# Side-chain substitutions in a minibinder against a viral peptidase

The starting design was a helical minibinder of 90 residues, modelled against a peptidase from a viral metagenome. The target sequence may represent a single domain of that enzyme.

Target sequence: MKTKKQILNKKVTEAFVKKNTWFSGTTRMNLGWGNGYVVIPKGHKLHGKSYDEIHNLIPSLRVNGGLTFSKDANNLDWDELPENSKDGWVVGFDTVRYGDTFERWSKENVIAEAEKLKKQLEKYV

Starting design: MSEKEKKIEEGLKKIEEFLKKFISGKGGSLSDSDIRLLVRKLEEFVKIANPDEETQEKIMKAFLRGILKNGNASDEKMKKFAEAIEKVFE

This is the structural model for those sequences.
């Protein structure tokens, strides 16, 4: 029988984005607005998996440049982390690839890509 | 692919591998002295590679991506890193 706390805290995944505020506006580099992430809750089959392992488990997974981030949420000091991220596992992609631009990877486009990532991960059972 | 392009791609791959090993060995956390060491390694690489402007962007992005992929640095530390990286190419 699930406790009331377990029911209220149970989530599949949650997408969020993080602005590249630490390196914006430089004339020497054109990169996307920011990066996109998904929080995988504790107990999920993908929790604790490296980005390479996730790609092996979900060969059809598509996101800008592939996943480049996979870390314990408790190790991140990010204001952008969703309220329910404690003990979660954060996976994500970047827009710092050669050829990524601020014009192509606007905030809106990064959000859309993060939501696409979330939906693909939600299909994995 | 020209010989020059092959050497650049090899160099970028070595940067990625080095950053992965170095940052993972620190548990993803970088001190100010770690930042200085990484910047010094970048300076050594740039001195040898003598890159044009396009290649400079590739190198800067490769370094930043290596930190993003393997580290859990705060925004403050990322800003310090980005500033130090840019100075290498001034």
């Amino acid at each position: 029988m699930k406790t009331k706390k377990q029911i209220l805290n149970k989530k599949v995944t949650e997408a969020f984005v993080k602005k590249n505020t630490w390196f914006s506006g430089t004339t020497r580099m054109n990169l996307g607005w920011g990066n996109g992430y998904v929080v995988i809750p504790k107990g999920h089959k993908l929790h604790g998996k490296s980005y390479d392992e996730i790609h092996n488990l979900i060969p059809s997974l598509r996101v800008n440049g592939g996943l480049t981030f996979s870390k314990d949420a408790n190790n991140l000091d990010w204001d952008e982390l969703p309220e329910n991220s404690k003990d979660g596992w954060v996976v994500g992609f970047d827009t710092v690839r050669y050829g990524d631009t601020f014009e192509r990877w606007s905030k809106e486009n990064v959000i859309a890509e993060a939501e696409k990532l979330k939906k693909q991960l939600e299909k994995y059972v | 692919m020209s010989e020059k392009e092959k050497k650049i791609e090899e160099g970028l791959k070595k940067i990625e591998e080095f950053l992965k090993k170095f940052i993972s060995g620190k548990g993803g956390s970088l001190s100010d002295s770690d930042i200085r060491l990484l910047v010094r390694k970048l300076e050594e690489f740039v001195k040898i590679a003598n890159p044009d402007e396009e290649t400079q962007e590739k190198i800067m992005k490769a370094f930043l991506r290596g930190i993003l992929k393997n580290g859990n640095a705060s925004d403050e530390k990322m800003k310090k890193f980005a500033e130090a990286i840019e100075k290498v190419f001034e």

The binder rested its third and fourth helices on a surface made largely of loops. In helix 3, M60, L64 and L68 covered a hydrophobic patch formed by target W22, F23, M29 and V96. Alongside them, K61 hydrogen-bonded to the target backbone and R65 formed a salt bridge with target D94. Helix 4 added packing against target W22 and F23, and a salt bridge from D75 to target K18.

All structures and binding outcomes here were computed, not measured in the lab. Each design was made from the best design so far, and substitutions always refer to the binder.

## Design 1

In L68S/A73L/E86P, the original L68 had packed on target W22 and V96, A73 had grazed target W78, and E86 had contacted target F23 and R28. Upon these substitutions, the complex was predicted to form less readily. No reliable pose emerged. Serine probably left the hydrophobic patch poorly covered, and proline, lacking a backbone NH, may have disturbed helix 4.

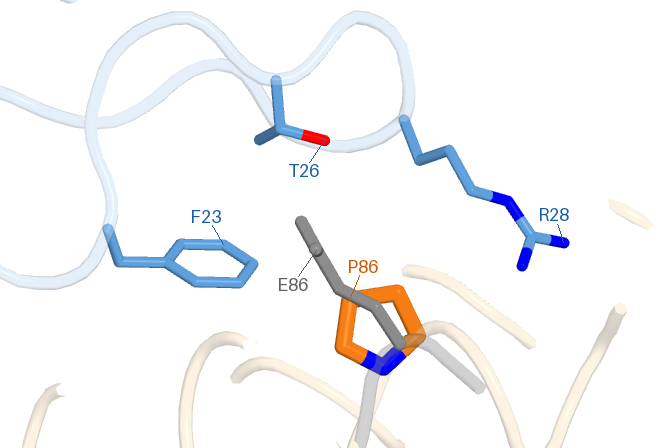
E86P laid onto the earlier pose near target F23, T26 and R28, with the old side chain gray, the new one orange and target residues blue. Dashes in these pictures mark polar contacts in a single prediction; the text counts only contacts that most of the models share.

## Design 2

E54H/K61H/D75H/A82L changed E54, which had hydrogen-bonded to target Y98; K61, bonded to the backbone of target N30, R97 and D100; D75, paired with target K18; and A82, resting on target F23. Against the best design so far, this variant lost on predicted affinity. H61 bonded to the backbone of target V96 instead, and H75 traded the salt bridge for hydrogen bonds and packing. Histidine, shorter and mostly uncharged, probably could not replace lysine among backbone carbonyls.

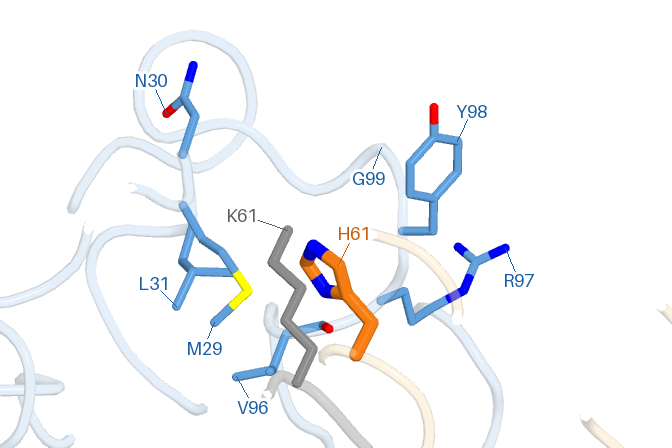
K61H near target M29, N30, V96, R97 and Y98.

## Design 3

E54D/R65Y/E86Q altered the contacts of E54 with target Y98, R65 with target D94, V96 and R97, and E86 with target F23 and R28. As far as predicted binding went, the combination was detrimental. D54 lost steady contact, while Q86 gained hydrogen bonds around target T27. Y65 still packed on target D94 but could not form a salt bridge, a plausible cost.

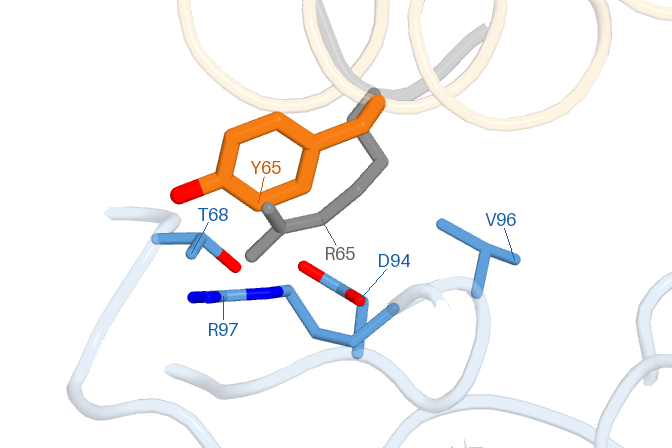
R65Y near target T68, D94, V96 and R97.

## Design 4

E54I/K58L/K61Y/L68T replaced E54 and K58, both against target Y98, along with the backbone-bonding K61 and the L68 that lay on target W22 and V96. Modelled binding suffered greatly, and the binder had no dependable placement. Losing lysine's hydrogen bonds and leucine's bulk together probably weakened the middle of the interface.

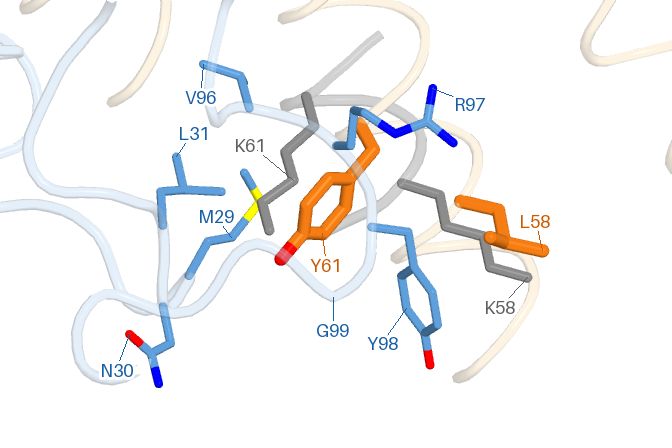
K61Y and K58L near target M29, N30, R97 and Y98.

## Design 5

R65W/L68M/M78Y changed R65, the partner of target D94, and L68 and M78, which had both packed on target W22. Predicted binding of the target deteriorated sharply, leaving the pose uncertain. Tryptophan could not pair with aspartate as arginine had, and the new rings may have crowded the interface.

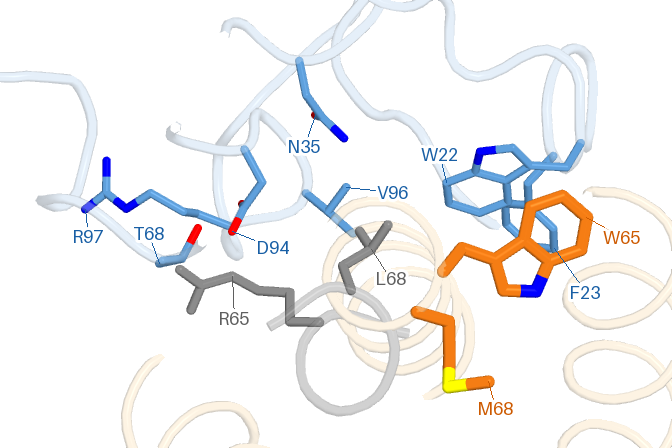
R65W and L68M laid onto the earlier pose near target W22, D94 and V96.

## Design 6

Before E54I/K58E/A82P/E90A, E54 and K58 had lain against target Y98, A82 had touched target F23, and E90 had brushed target R28. The computed binding call was a large loss. With no trustworthy pose, the cause was unclear, though proline within helix 4 and charge reversal at position 58 were both candidates.

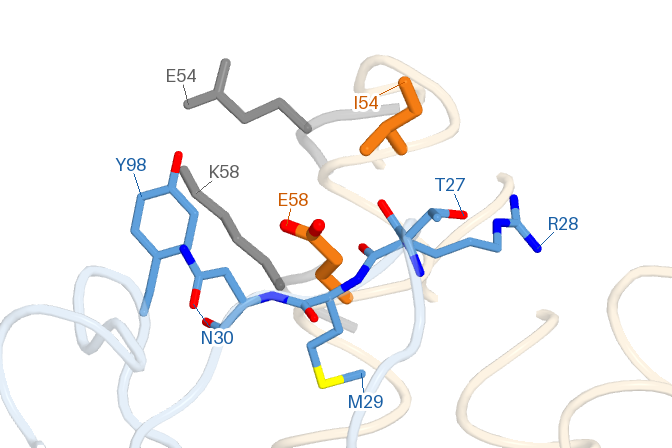
K58E and E54I laid onto the earlier pose near target M29, N30 and Y98.

## Design 7

L68F/M78Y/E86Y put aromatic rings where L68 and M78 had met target W22 and E86 had met target F23 and R28. With these substitutions, the modelled complex formed less readily. F68 reached target Y37, F69 and D94 but left target V96, while Y78 stayed on target W22 and Y86 packed on target R28. Touching more residues apparently did not amount to a better fit.

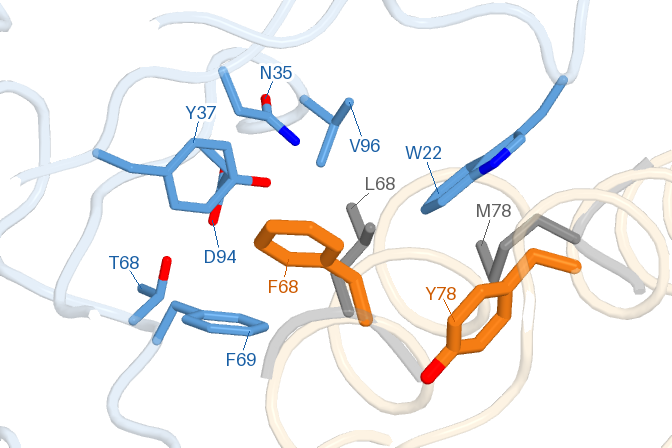
L68F and M78Y near target W22, Y37, F69, D94 and V96.

## Design 8

Q56W/R65N/N70Y/N72S changed a set of polar residues: Q56 had hydrogen-bonded to target R28, R65 had paired with target D94, and N70 and N72 had bonded to target K71 and N75, respectively. The variant trailed the best design so far in predicted affinity and had no well-defined pose. Asparagine, short and neutral, was probably a poor stand-in for R65.

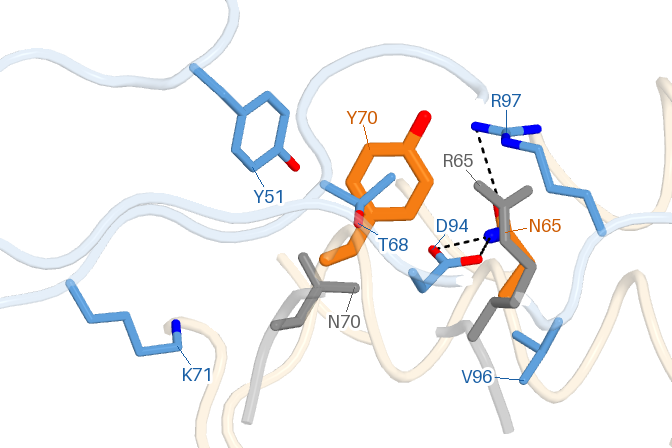
R65N and N70Y near target Y51, K71 and D94.

## Design 9

K58E/M60W/R65H/D75F replaced K58 on target Y98, M60 on target M29, and the salt-bridge partners of target D94 and K18, R65 and D75. For binding, the set was predicted to be detrimental. The placement was unreliable, but giving up the charge pairs on both helices offered a likely explanation.

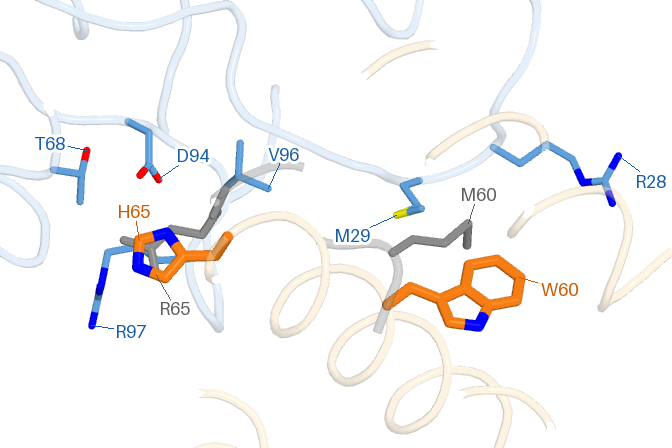
R65H and M60W near target R28, M29 and D94.

## Design 10

M60V/K69Q/M78V changed the residues packed on target M29, T68 and W22, respectively. Computed binding suffered, and no convincing pose was found. Valine is shorter than methionine and less suited to helices, so it may have compromised both reach and helix stability.

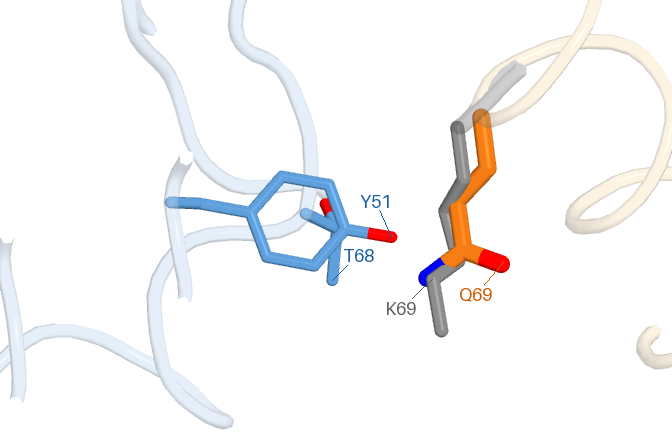
K69Q near target Y51 and T68.

## Design 11

In L64I/K69R/A73I/E90K, the original L64 had covered target W22, F23 and M29, K69 had packed on target T68, and A73 and E90 had made only glancing contacts. Predicted binding remained comparable, and the substitutions were not kept. I64 exchanged target F23 for V96, and R69 added a hydrogen bond to target Y51. Preserving hydrophobicity at 64 and charge at 69 probably explained the tolerance.

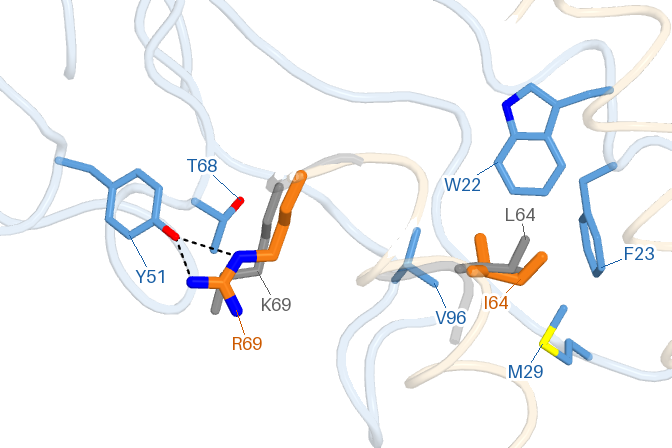
L64I and K69R near target W22, F23, M29, Y51, T68 and V96.

## Design 12

L68F/G71Y/E90Q changed L68 on target W22 and V96, G71 at the fringe of target F69 and K71, and E90 at the fringe of target R28. The predicted result for binding was a loss. F68 only skimmed target W22 and F69, Y71 and Q90 found no steady partner, and K61 slipped off target V96. As in design 7, phenylalanine seemed to fit less well than leucine.

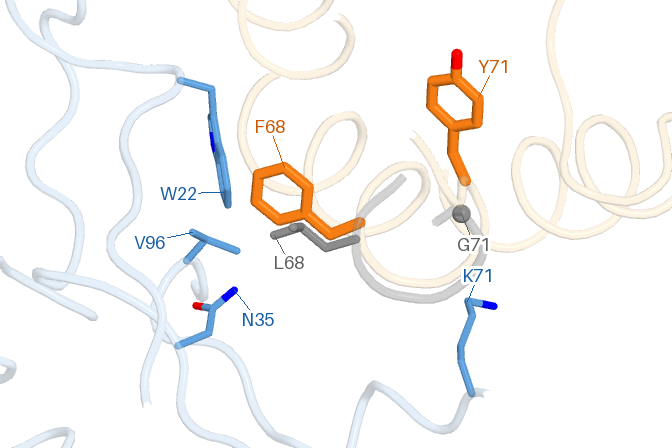
L68F and G71Y near target W22, K71 and V96.

## Design 13

I35L/E54D/I67Q/N70Y changed I35 and I67, which had no steady target contact, E54, bonded to target Y98, and N70, whose backbone bonded to target K71. Upon these substitutions, the complex was predicted to form more readily, and this became the best design so far.

L35 and Q67 stayed clear of the target, while D54 and Y70 only grazed target Y98 and Y51. However, L64 gained packing on target V96, L68 reached target D94, and the G71 backbone took over the bond to target K71. Helix 3 may have seated better, although the new side chains' own contacts did not explain the gain. E54D and N70Y had each appeared in a losing design, showing how little a group's outcome says about one member.

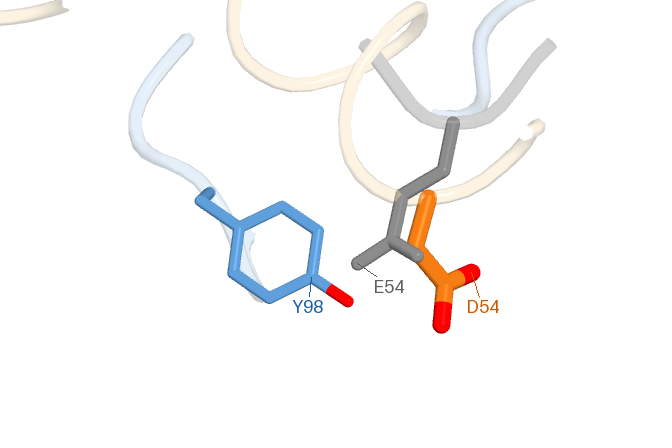
E54D beside target Y98.

## Design 14

K61A/L64M/L68N/M78V replaced K61, with its bonds to the target backbone, and L64, L68 and M78, which all packed on target W22. Against the new best design so far, the variant lost heavily on predicted affinity, and its pose was unresolved. Alanine could not supply lysine's hydrogen bonds, and polar asparagine probably suited the hydrophobic patch poorly.

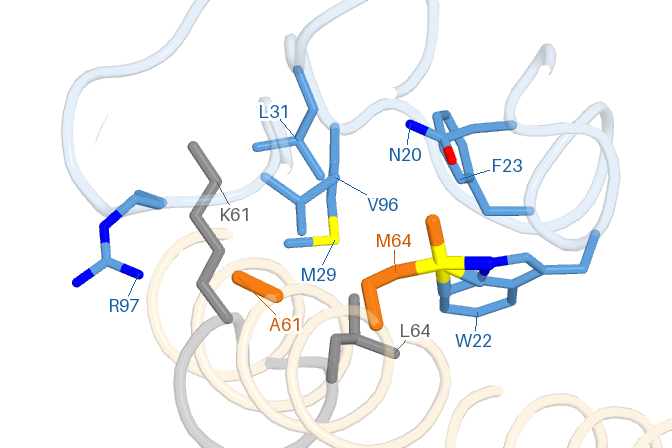
K61A and L64M near target W22, F23, M29, V96 and R97.

## Design 15

Before K58R/K69L/Y70F/F89L, K58 had packed on target Y98, K69 on target Y51 and T68, and Y70 had skimmed target Y51. The F89 backbone had bonded to target R28. As far as modelled binding went, the set was strongly detrimental. No credible pose remained to explain why, though K69L removed a charge that the tolerated K69R had preserved.

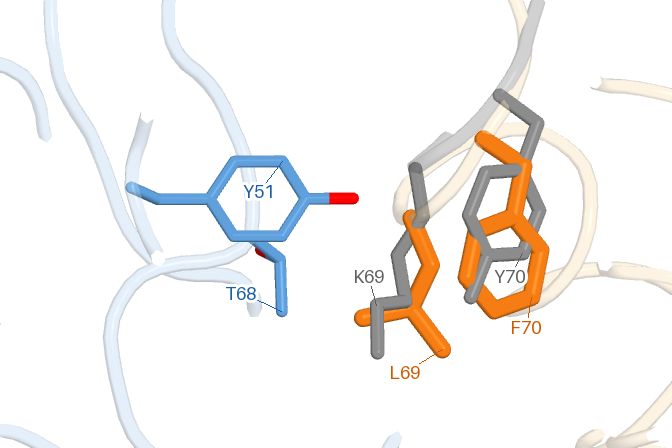
K69L and Y70F near target Y51 and T68.

## Design 16

R40K/K58R/G71S/E86L changed R40, which had no steady target contact, K58 on target Y98, G71, bonded through its backbone to target K71, and E86, now against target R28. Predicted binding improved, and all the substitutions were carried forward.

R58 and S71 kept their predecessors' contacts, and K40 made none. L86 packed on target F23, and N72 gained a hydrogen bond to target K71. Leucine favors helices and may have suited the hydrophobic patch's edge better than the proline, glutamine or tyrosine tried there, but its contribution was not isolated.

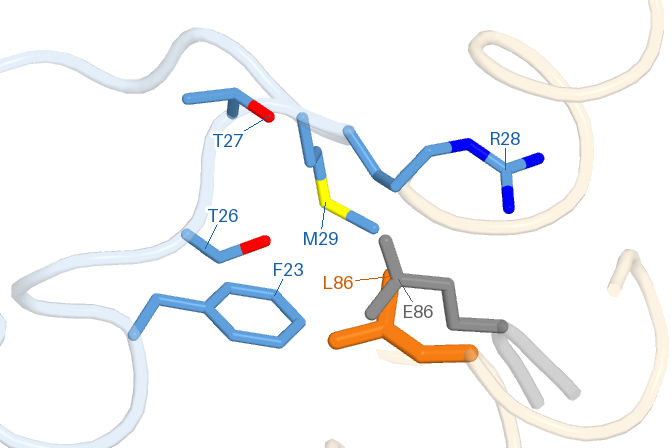
E86L near target F23, T26 and R28.

## Design 17

S24L/A49F/A82V changed S24 and A49, neither in steady contact with the target, and A82, which had packed on target F23. Binding of the target was predicted to improve, making this the best design so far.

V82 packed on target W22, while E57 gained a hydrogen bond to the backbone of target N30 and D75 gained one to target T21. Compact valine may have filled space without the bulk of leucine or the helix disruption of proline. L24 and F49 stayed off the target, so any effect of theirs was presumably indirect.

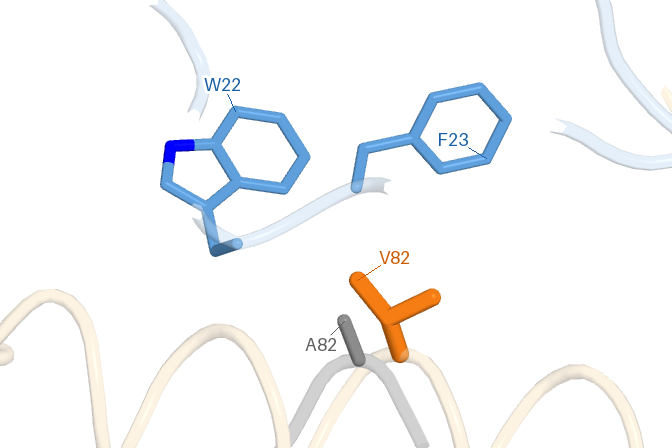
A82V near target W22 and F23.

## Design 18

Q56R/K69S/M78R replaced Q56, bonded to target R28; K69, in contact with target Y51 and T68; and M78, packed on target W22. The binding call was a large predicted loss. R56 had no steady partner, possibly repelled by target R28, and R78 left target W22. S69 bonded to the backbone of target T68, but E57 and K61 lost their bonds to target N30 and R97, respectively, suggesting a wider loosening.

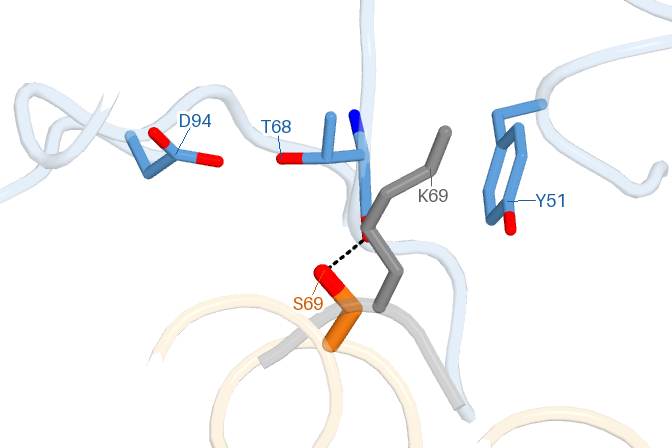
K69S near target Y51, T68 and D94.

## Design 19

K61Y/L68V/S71Y/N72Y changed the backbone-bonding K61, the L68 on target W22, D94 and V96, and S71 and N72, both bonded to target K71. After these substitutions, the complex was predicted to form far less readily. Y61 packed broadly but lost the bonds to target R97 and D100, and V68 no longer reached target V96. Neither Y71 nor Y72 held target K71. Added aromatic packing apparently could not repay the lost hydrogen bonds.

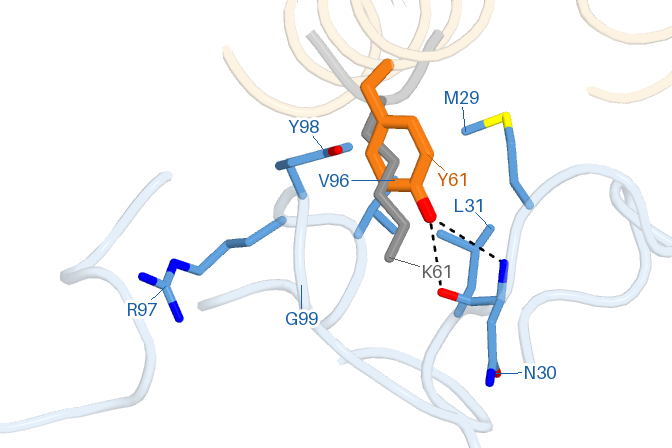
K61Y near target M29, N30, V96, R97 and Y98.

## The final design

Design 17 was the best overall, combining I35L/E54D/I67Q/N70Y, R40K/K58R/G71S/E86L and S24L/A49F/A82V. It was predicted to bind far better than the starting design, with a confidently modelled interface.

Final design: MSEKEKKIEEGLKKIEEFLKKFILGKGGSLSDSDLRLLVKKLEEFVKIFNPDEDTQERIMKAFLRGQLKYSNASDEKMKKFVEAILKVFE

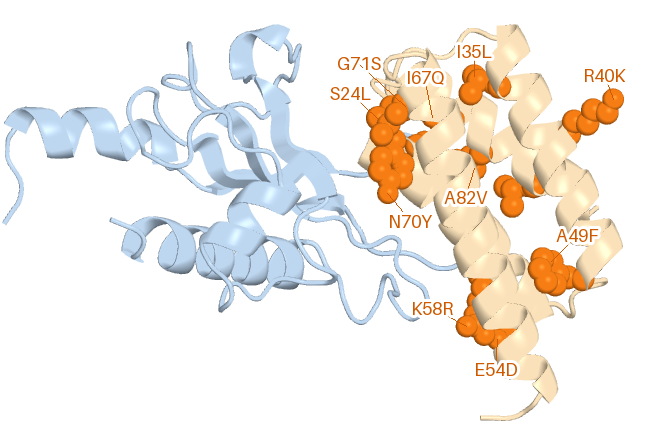
The final complex, with the target pale blue, the binder pale orange and side chains that differ from the start as orange spheres.

## What the target wants from a binder

Because substitutions always came in groups, the preferences at single positions remain inferences. The predictions favored keeping the center of helix 3: lysine at 61 to hydrogen-bond to the backbone of target N30, R97 and D100, arginine at 65 to pair with target D94, and medium aliphatic side chains at 64 and 68 to cover target W22 and V96. Isoleucine appeared tolerable at 64, but every design that replaced L68 lost predicted affinity.

On helix 4, they favored methionine at 78 and valine at 82 against target W22, leucine at 86 near target F23 and T26, and aspartate at 75 opposite target K18. Around the rim, they favored glutamine at 56 for target R28, a long basic side chain at 58 and 69, and small polar residues at 71 and 72 for target K71.

The predictions disfavored proline in helix 4, aromatic rings at 61, 65, 68 or 71, and the removal of salt bridges. The predicted gains came from adjusting the edges of the interface and positions outside it while leaving its center intact.